The starting design was a nanobody modelled against a SirA family protein from Actinomycetota.

Target sequence: MTDNVLTVDCSGLSCPEPALAAKKALTSTKSGIVEVLVDSTTSRDNVLRAGKRACWAGEALERDEGGFRVVFRK

Starting nanobody: QVQLQESGGGLVQAGGSLRLSCAASGSSSPFLKMDWDRQAPGKQRELVATIFLSGRTNYADSVKGRFTISRDNAKNTVYLQMNSLKPEDTAVYYCNARGMIIYRGGNNYWGQGTQVTVSS

A model of the two together, with the target as the first chain:
């Protein structure tokens, strides 16, 4: 397990899977950086919302290869 | 390290039933999805059934109504209940899982396969 960034790969998944995965990862991680990879703006927004509810500050970035990287810090 | 182990295959008469299991070890996180694929001799591997983290499922048309995929999150195990088996279901059945967390080797895992043979 890395101490720096925990990457959750939700590529190819549709609602509700990315938000559910993000919630599980964020609630099981005490602090640090969690990054969630998604394909669509819908999944991006749902993941951001899930992180807000779990009290993690998050931002979304477009990936060079397409899709989004939603980065959470706590 | 994540490893998948299939079991429950064997020889069964047409019309019979089998239950396959795929046990995952080495992971403390749930899987994002788990699949059963199959490959008959001389044919391409095909997706049979999928179960997602949410519990949603999908099935190949050829098995709908006869096969049921399920998971036990506490045991990190996925099952395939196969009813009303036909000779056409004869194949090696493979478990595939997609881990939540990416490691250096990726997050896609395959089992070794279990043989299912359905005699007429």
């Amino acid at each position: 397990m890395t101490d720096n960034v925990l990457t959750v790969d939700c590529s190819g998944l549709s609602c509700p899977e990315p938000a559910l995965a993000a919630k599980k990862a964020l609630t099981s991680t005490k602090s640090g950086i969690v990054e969630v990879l998604v394909d669509s703006t819908t999944s991006r927004d749902n993941v951001l919302r899930a992180g807000k509810r779990a009290c993690w500050a998050g931002e979304a970035l477009e990936r060079d290869e397409g899709g989004f990287r939603v980065v959470f810090r706590k | 390290q994540v490893q998948l182990q299939e079991s429950g295959g064997g020889l069964v008469q047409a019309g019979g039933s089998l239950r396959l299991s795929c046990a995952a070890s080495g992971s403390s996180s749930p899987f994002l999805k788990m699949d059963w694929d199959r490959q008959a001799p001389g044919k391409q591997r095909e997706l049979v059934a999928t179960i997602f983290l949410s519990g949603r499922t999908n099935y190949a048309d050829s098995v709908k109504g006869r096969f049921t995929i399920s998971r036990d999150n506490a045991k990190n195990t996925v099952y395939l209940q196969m009813n009303s088996l036909k000779p056409e279901d004869t194949a090696v059945y493979y478990c595939n899982a997609r881990g939540m967390i990416i490691y250096r080797g990726g997050n896609n895992y395959w089992g070794q396969g279990t043989q299912v043979t359905v005699s007429s």

Residues are numbered sequentially along each chain, not by an antibody scheme. Every structure and outcome described here was computed, and none was measured.

The nanobody's CDR3 lay along a target strand running from Leu6 to Asp9, with Met100 reaching across to a helix. CDR2 met that helix around the target's Glu17, while Leu32 of CDR1 rested on the target's loop residue Leu13. This design was the first running best.

## Variant 1: Ser54→Met

The binder's Ser54 hydrogen-bonded to target Glu17 through both backbone and side chain. With methionine there, the binder was predicted to fall far short of the running best, and no reliable pose emerged. Methionine probably crowded the site, and it lacked a hydroxyl to offer the carboxylate.

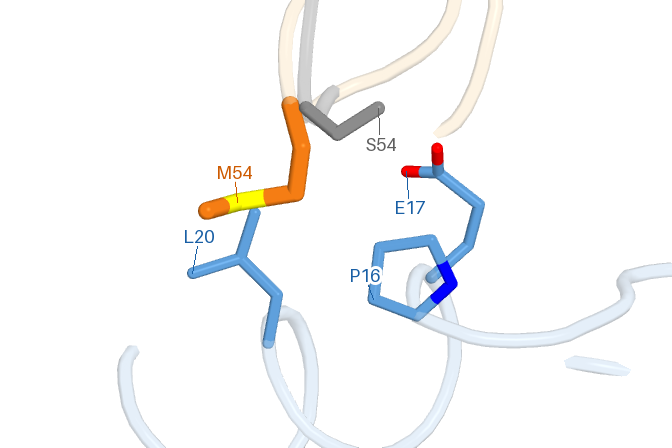
Ser54→Met overlaid on the earlier pose near target Pro16, Glu17 and Leu20, with the old side chain gray, the new orange and target residues blue. Throughout, dashed lines are the polar contacts of just the one model drawn; the description keeps to bonds found in a majority of the models.

## Variant 2: Ile102→Val

Ile102 formed a backbone hydrogen bond with target Thr7 and packed against Thr7 and Asp9. Following the change to valine, the modelled complex was more stable, and this variant became the running best. Valine kept the same contacts, so they did not explain the gain; both residues are β-branched and suit strand pairing.

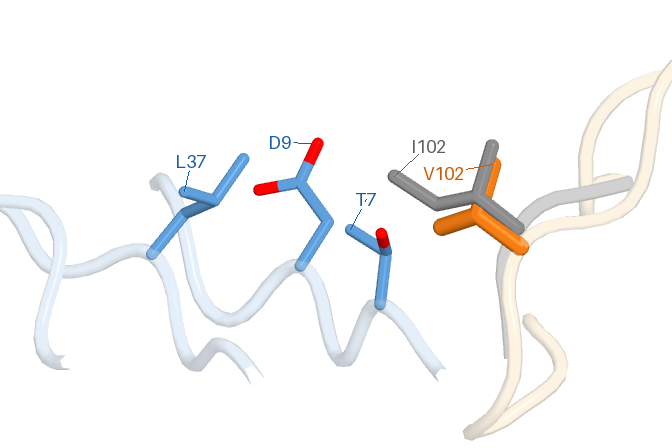
Ile102→Val beside target Thr7, Asp9 and Leu37.

## Variant 3: Leu53→Arg and Met100→Ala

Leu53 gave a backbone hydrogen bond to target Glu17 and covered Leu20, Ala21 and Lys24; Met100 now touched target Ala21 and Ala25. The variant was expected to bind far less tightly than the running best. It found no dependable pose. Adding charge and removing bulk could each have spoiled the packing on the helix.

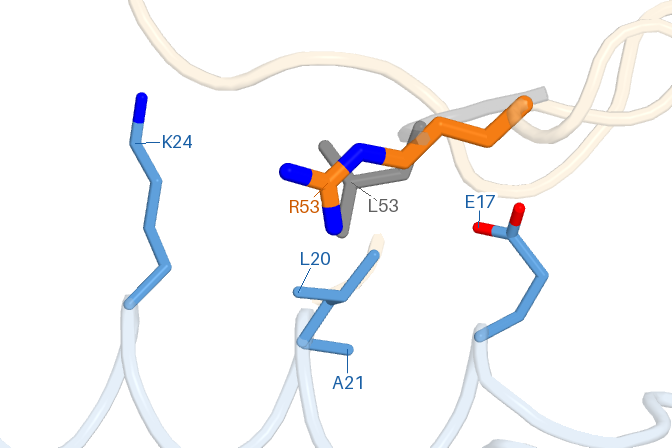
Leu53→Arg near target Glu17, Leu20, Ala21 and Lys24.

## Variant 4: Leu53→Arg and Arg98→Thr

Leu53 lay on the helix, while Arg98 hydrogen-bonded to the backbone of target Asp9 and Ser11 and formed a salt bridge with Asp9. With both replaced, the predicted hold loosened greatly and the pose became uncertain. Threonine was probably too short to reach Arg98's partners, though either substitution could have been responsible.

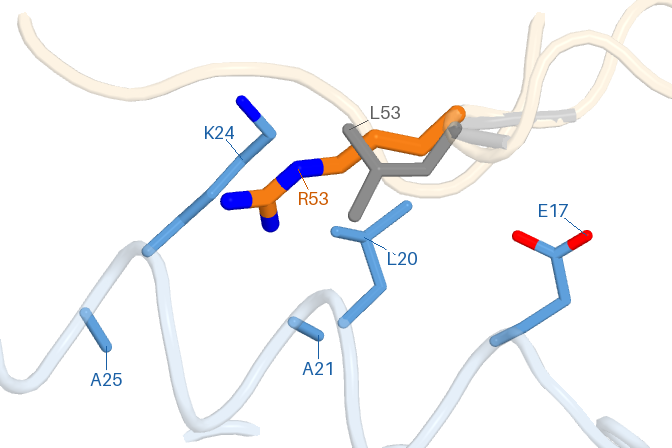
Leu53→Arg overlaid on the earlier pose, near target Glu17, Leu20, Ala21 and Lys24.

## Variant 5: Arg98→Lys and Met100→Val

Arg98 engaged target Asp9 and Ser11, and Met100 the helix alanines. The computed consequence for complex formation was a large loss. Lys98 kept the hydrogen bonds but not the salt bridge. Val100 touched target Val8 instead of the helix, while the binder's Leu32 picked up target Ala21. Shorter reach at either substituted position may have mattered.

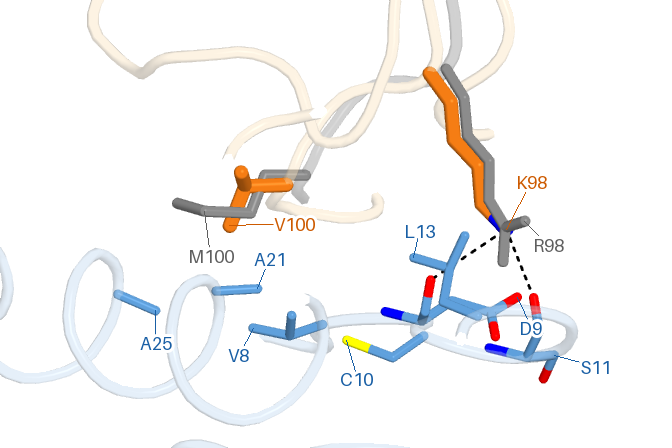
Arg98→Lys and Met100→Val among target Val8, Asp9, Ser11, Ala21 and Ala25.

## Variant 6: Leu53→Ile and Ser54→Asp

Both original residues hydrogen-bonded to target Glu17, and Leu53 also packed on the helix. Predicted binding was far looser than for the running best, with no settled pose. Aspartate would probably repel Glu17, although its effect was not separated from isoleucine's.

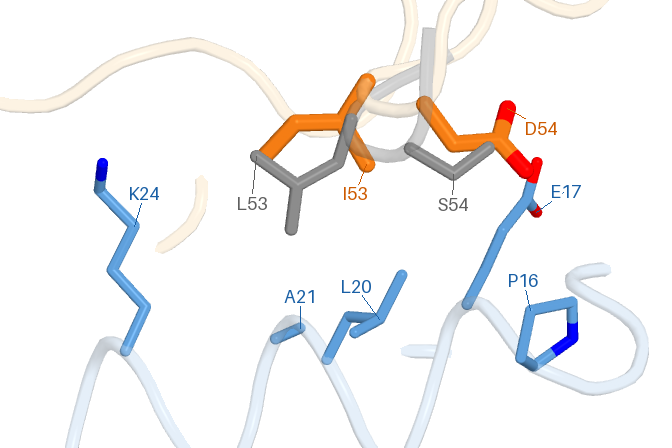
Leu53→Ile and Ser54→Asp around target Pro16, Glu17 and Leu20.

## Variant 7: Leu32→His and Met100→Ser

Leu32 rested on target Leu13, and Met100 on Ala21 and Ala25. In the prediction, this binder badly underperformed the running best and could not be placed with confidence. Two nonpolar contacts were disturbed together, plausibly leaving that surface poorly covered.

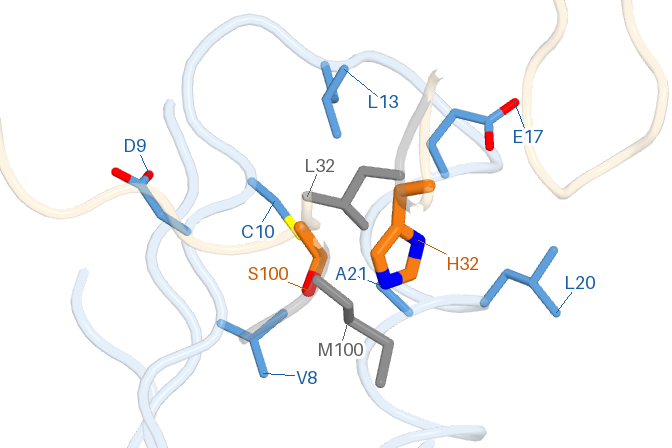
Leu32→His and Met100→Ser overlaid on the earlier pose, near target Val8, Leu13 and Ala21.

## Variant 8: Leu53→Ile and Asn107→Asp

Leu53 sat on the target helix, whereas Asn107 in CDR3 had no consistent target contact. After these substitutions, the modelled complex was far less stable and lacked a reliable pose. Altered helix packing or an indirect effect of the new charge could have contributed.

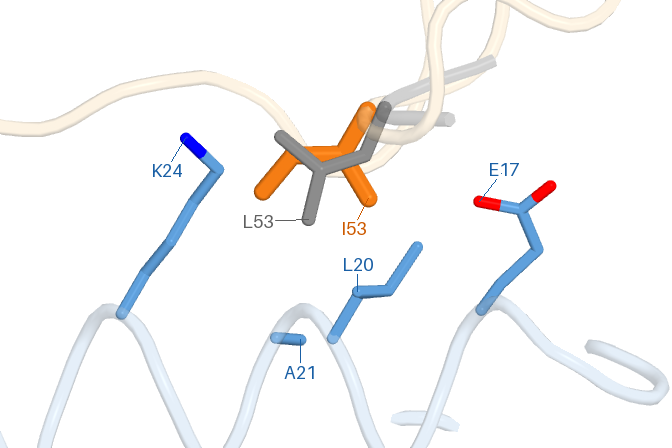
Leu53→Ile near target Glu17, Leu20, Ala21 and Lys24.

## Variant 9: Leu32→Ser

Leu32 packed against target Leu13. Taken alone, its replacement by serine was expected to weaken binding severely, and the pose was no longer trustworthy. Serine was probably too small to fill the space beside Leu13.

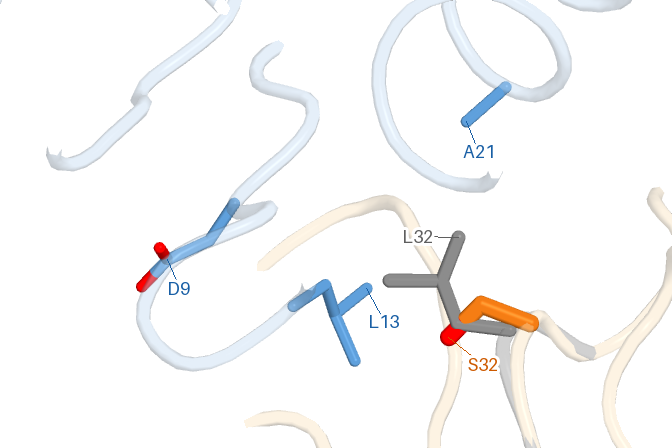
Leu32→Ser overlaid on the earlier pose, near target Asp9, Leu13 and Ala21.

## Variant 10: Leu53→Ile

Leu53 bonded to target Glu17 and covered Leu20, Ala21 and Lys24. With isoleucine alone, the predicted hold loosened. Ile53 touched Glu17, Ala21 and Lys24 but lost Leu20 and the backbone hydrogen bond, suggesting that branching near the backbone fitted poorly. The loss was milder than in variants 6 and 8, so the aspartates there probably added harm.

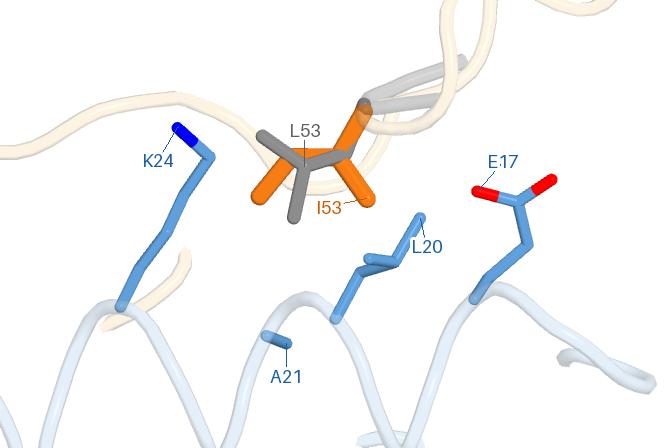
Leu53→Ile against target Glu17, Leu20, Ala21 and Lys24.

## Variant 11: Ser54→Asn

Ser54 hydrogen-bonded to target Glu17. The computed effect of asparagine was a large loss, leaving no credible pose. Since asparagine can also donate hydrogen bonds, the site seemed to need serine's small size and geometry, beyond mere polarity.

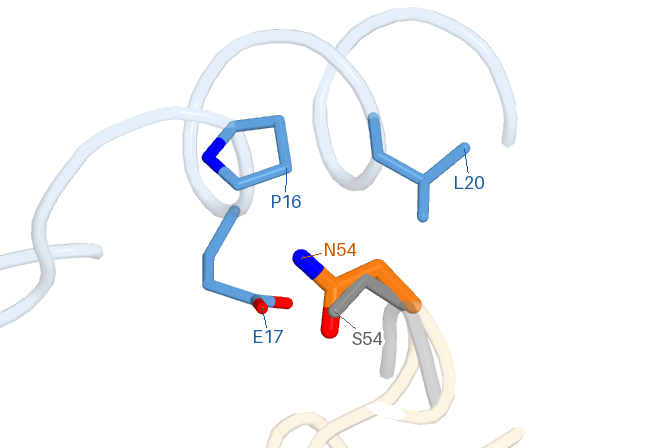
Ser54→Asn overlaid on the earlier pose, near target Pro16, Glu17 and Leu20.

## Variant 12: Phe52→Val and Leu53→Ser

Phe52 lay against target Leu13 and Glu17, and Leu53 against the helix. The variant was predicted to bind much more loosely than the running best, and its placement was unresolved. Shrinking both side chains probably removed much of CDR2's packing surface.

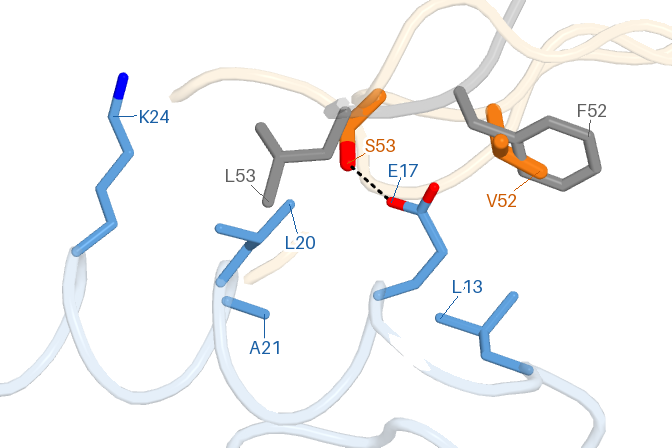
Phe52→Val and Leu53→Ser near target Leu13, Glu17, Leu20 and Ala21.

## Variant 13: Pro30→Ile and Ile101→Phe

Pro30 only grazed target Lys24, and Ile101 packed on target Leu6. This binder was predicted to outperform the running best and took its place. Ile30 still only grazed Lys24, but Phe101 spanned Leu6, Val8 and Ala25. The binder's Arg98 lost its salt bridge to Asp9. The ring's wider coverage was a plausible cause of the gain, though neither substitution was tried alone.

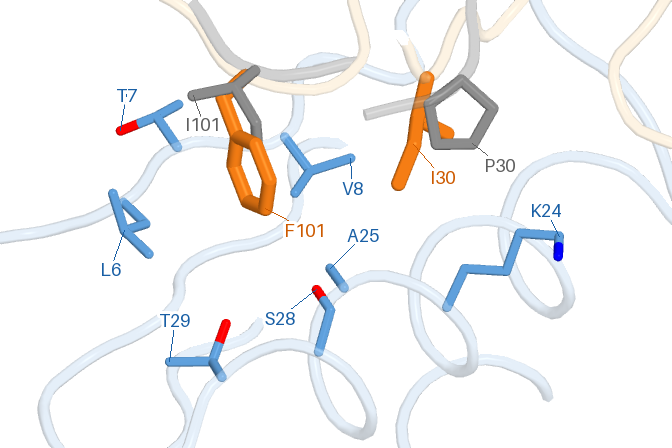
Pro30→Ile and Ile101→Phe near target Leu6, Val8, Lys24 and Ala25.

## Variant 14: Ile30→Leu and Leu32→Ile

Ile30 brushed target Lys24, and Leu32 packed on target Leu13. Following the exchange, the modelled complex was less stable. Leu30 lightly touched Lys24 and Ser28, Ile32 kept Leu13, and the binder's Leu53 lost contact with Lys24. The changed shapes may have shifted the neighbouring packing.

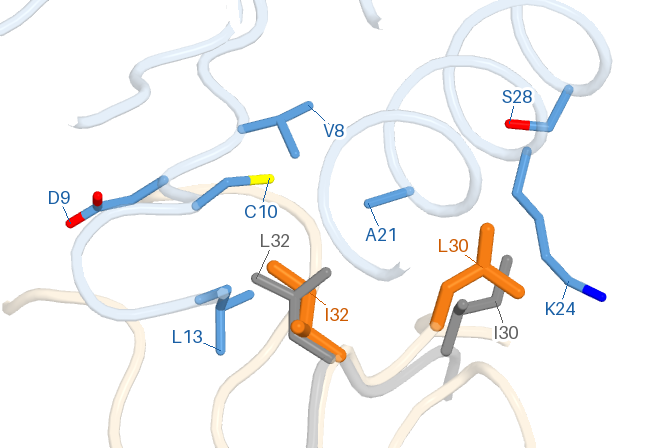
Ile30→Leu and Leu32→Ile near target Leu13, Lys24 and Ser28.

## Variant 15: Leu32→Ile and Arg98→Tyr

Leu32 touched target Leu13, and Arg98 still bonded to the backbone of Asp9 and Ser11. The variant was expected to bind less tightly than the running best. Ile32 packed on target Leu13 and Ala21, but Tyr98 made no lasting contact. The missing hydrogen bonds may have contributed, although Ile32 was also present in the previous loss.

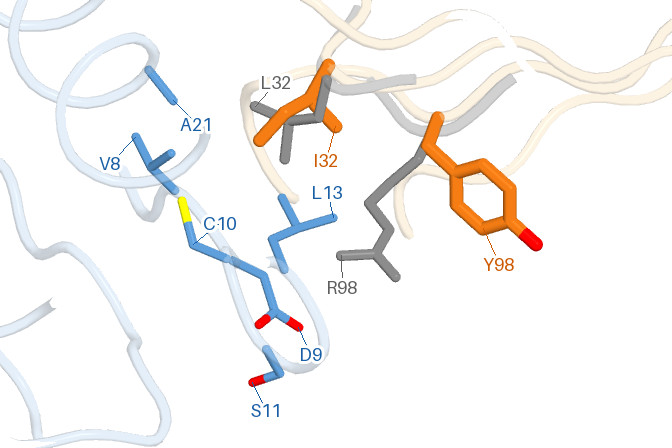
Leu32→Ile and Arg98→Tyr near target Asp9, Ser11, Leu13 and Ala21.

## Variant 16: Leu32→Asn and Arg56→His

Leu32 packed on target Leu13, and in the running best Arg56 of CDR2 formed a salt bridge with target Glu17. With these substitutions, the predicted hold loosened. Asn32 kept Leu13 and hydrogen-bonded to the Asp9 backbone, while His56 only skimmed Pro16 and Glu17. The binder's Arg98, Met100 and Val102 all regained contacts with Asp9. These gains apparently did not offset a cost such as burying a polar amide.

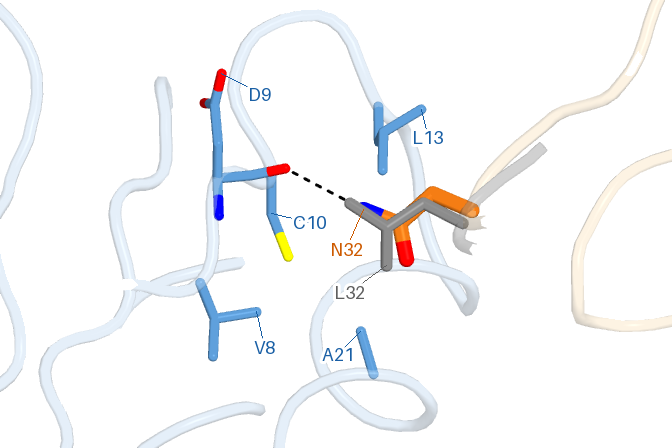
Leu32→Asn near target Val8, Asp9 and Leu13.

## Variant 17: Phe52→Lys

Phe52 packed on target Leu13 and Glu17. The computed consequence of lysine was a loss. Lys52 lay against Glu17 without forming a salt bridge and no longer reached Leu13, while the binder's Arg56 traded its Glu17 salt bridge for packing on Pro16. A complementary charge seemed a poor replacement for the ring's nonpolar surface.

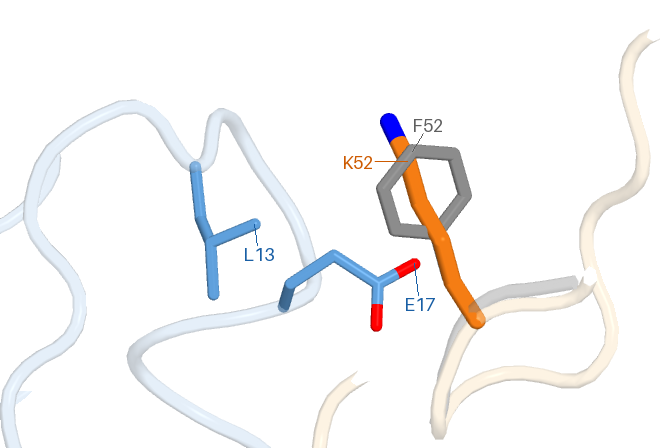
Phe52→Lys beside target Leu13 and Glu17.

## Variant 18: Leu32→Gly

Leu32 covered target Leu13. With glycine, predicted binding was far looser and no firm pose remained. Like serine, glycine probably left a gap, whereas variants with the more nearly leucine-sized isoleucine or asparagine had stayed in place.

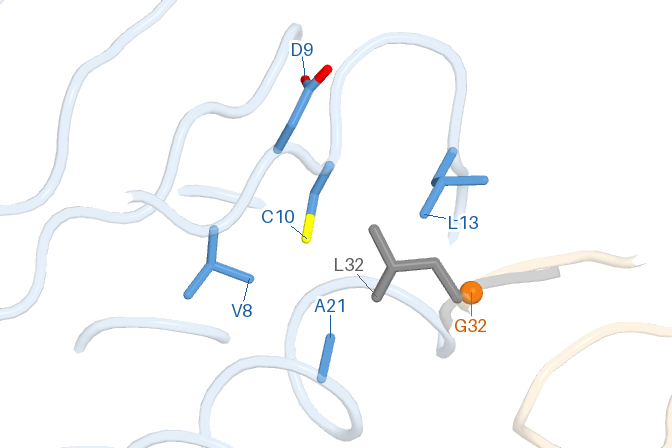
Leu32→Gly near target Val8, Leu13 and Ala21.

## Variant 19: Arg56→Asn and Met100→Phe

Arg56 formed a salt bridge with target Glu17, and Met100 now packed on target Val8, Ala21, Lys24 and Ala25. This binder outperformed the running best in the prediction and replaced it. Asn56 only brushed Pro16 and Glu17, while Phe100 covered Ala21, Lys24 and Ala25. A rigid ring may have fitted well over the small alanines, but the contacts did not show which substitution helped.

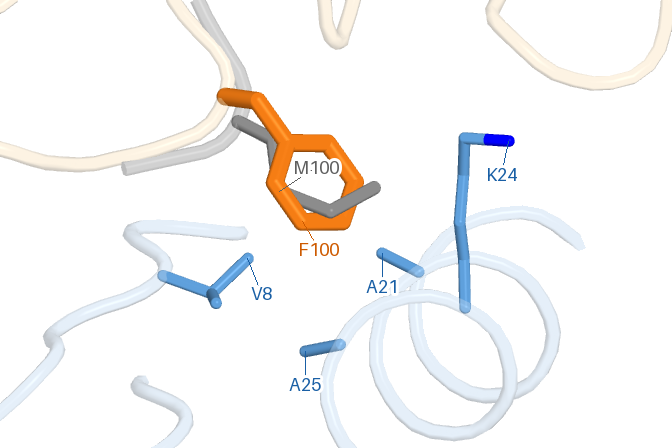
Met100→Phe against target Val8, Ala21, Lys24 and Ala25.

## What the target asks of a binder

Variant 19 was the best design overall, carrying Pro30→Ile, Arg56→Asn, Met100→Phe, Ile101→Phe and Ile102→Val. It was predicted to bind far better than the start, with a confidently modelled interface.

Final nanobody: QVQLQESGGGLVQAGGSLRLSCAASGSSSIFLKMDWDRQAPGKQRELVATIFLSGNTNYADSVKGRFTISRDNAKNTVYLQMNSLKPEDTAVYYCNARGFFVYRGGNNYWGQGTQVTVSS

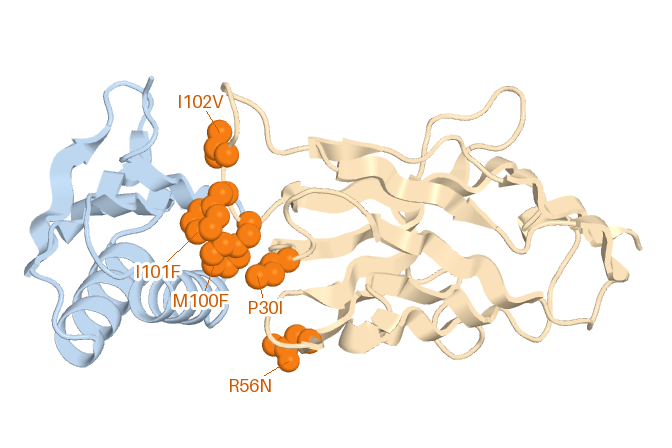
The final complex, with the target pale blue, the binder pale orange and side chains that differ from the start as orange spheres.

The predictions favored nonpolar coverage of the target's strand, loop and helix. In the binder, Leu32 covered target Val8 and Leu13, Phe52 covered Leu13 and Glu17, and Leu53 covered Leu20 and Ala21. Valine was preferred at 102, where the backbone paired with target Thr7. Phenylalanines at 100 and 101 lay on the helix and between helix and strand, and Ile30 met target Lys24, although each of these three arrived with a second substitution.

The favored polar contacts were hydrogen bonds, from Ser54 and the Leu53 backbone to target Glu17, and from Arg98 to the backbone of target Asp9 and Ser11. Salt bridges appeared dispensable, since designs improved while losing those of Arg98 and Arg56.

The predictions argued against larger residues at binder position 54, very small ones at 32, β-branching at 53 and lysine at 52. Less directly, from paired substitutions, they also disfavored replacing Arg98, putting arginine at 53 or shrinking the side chain at 100.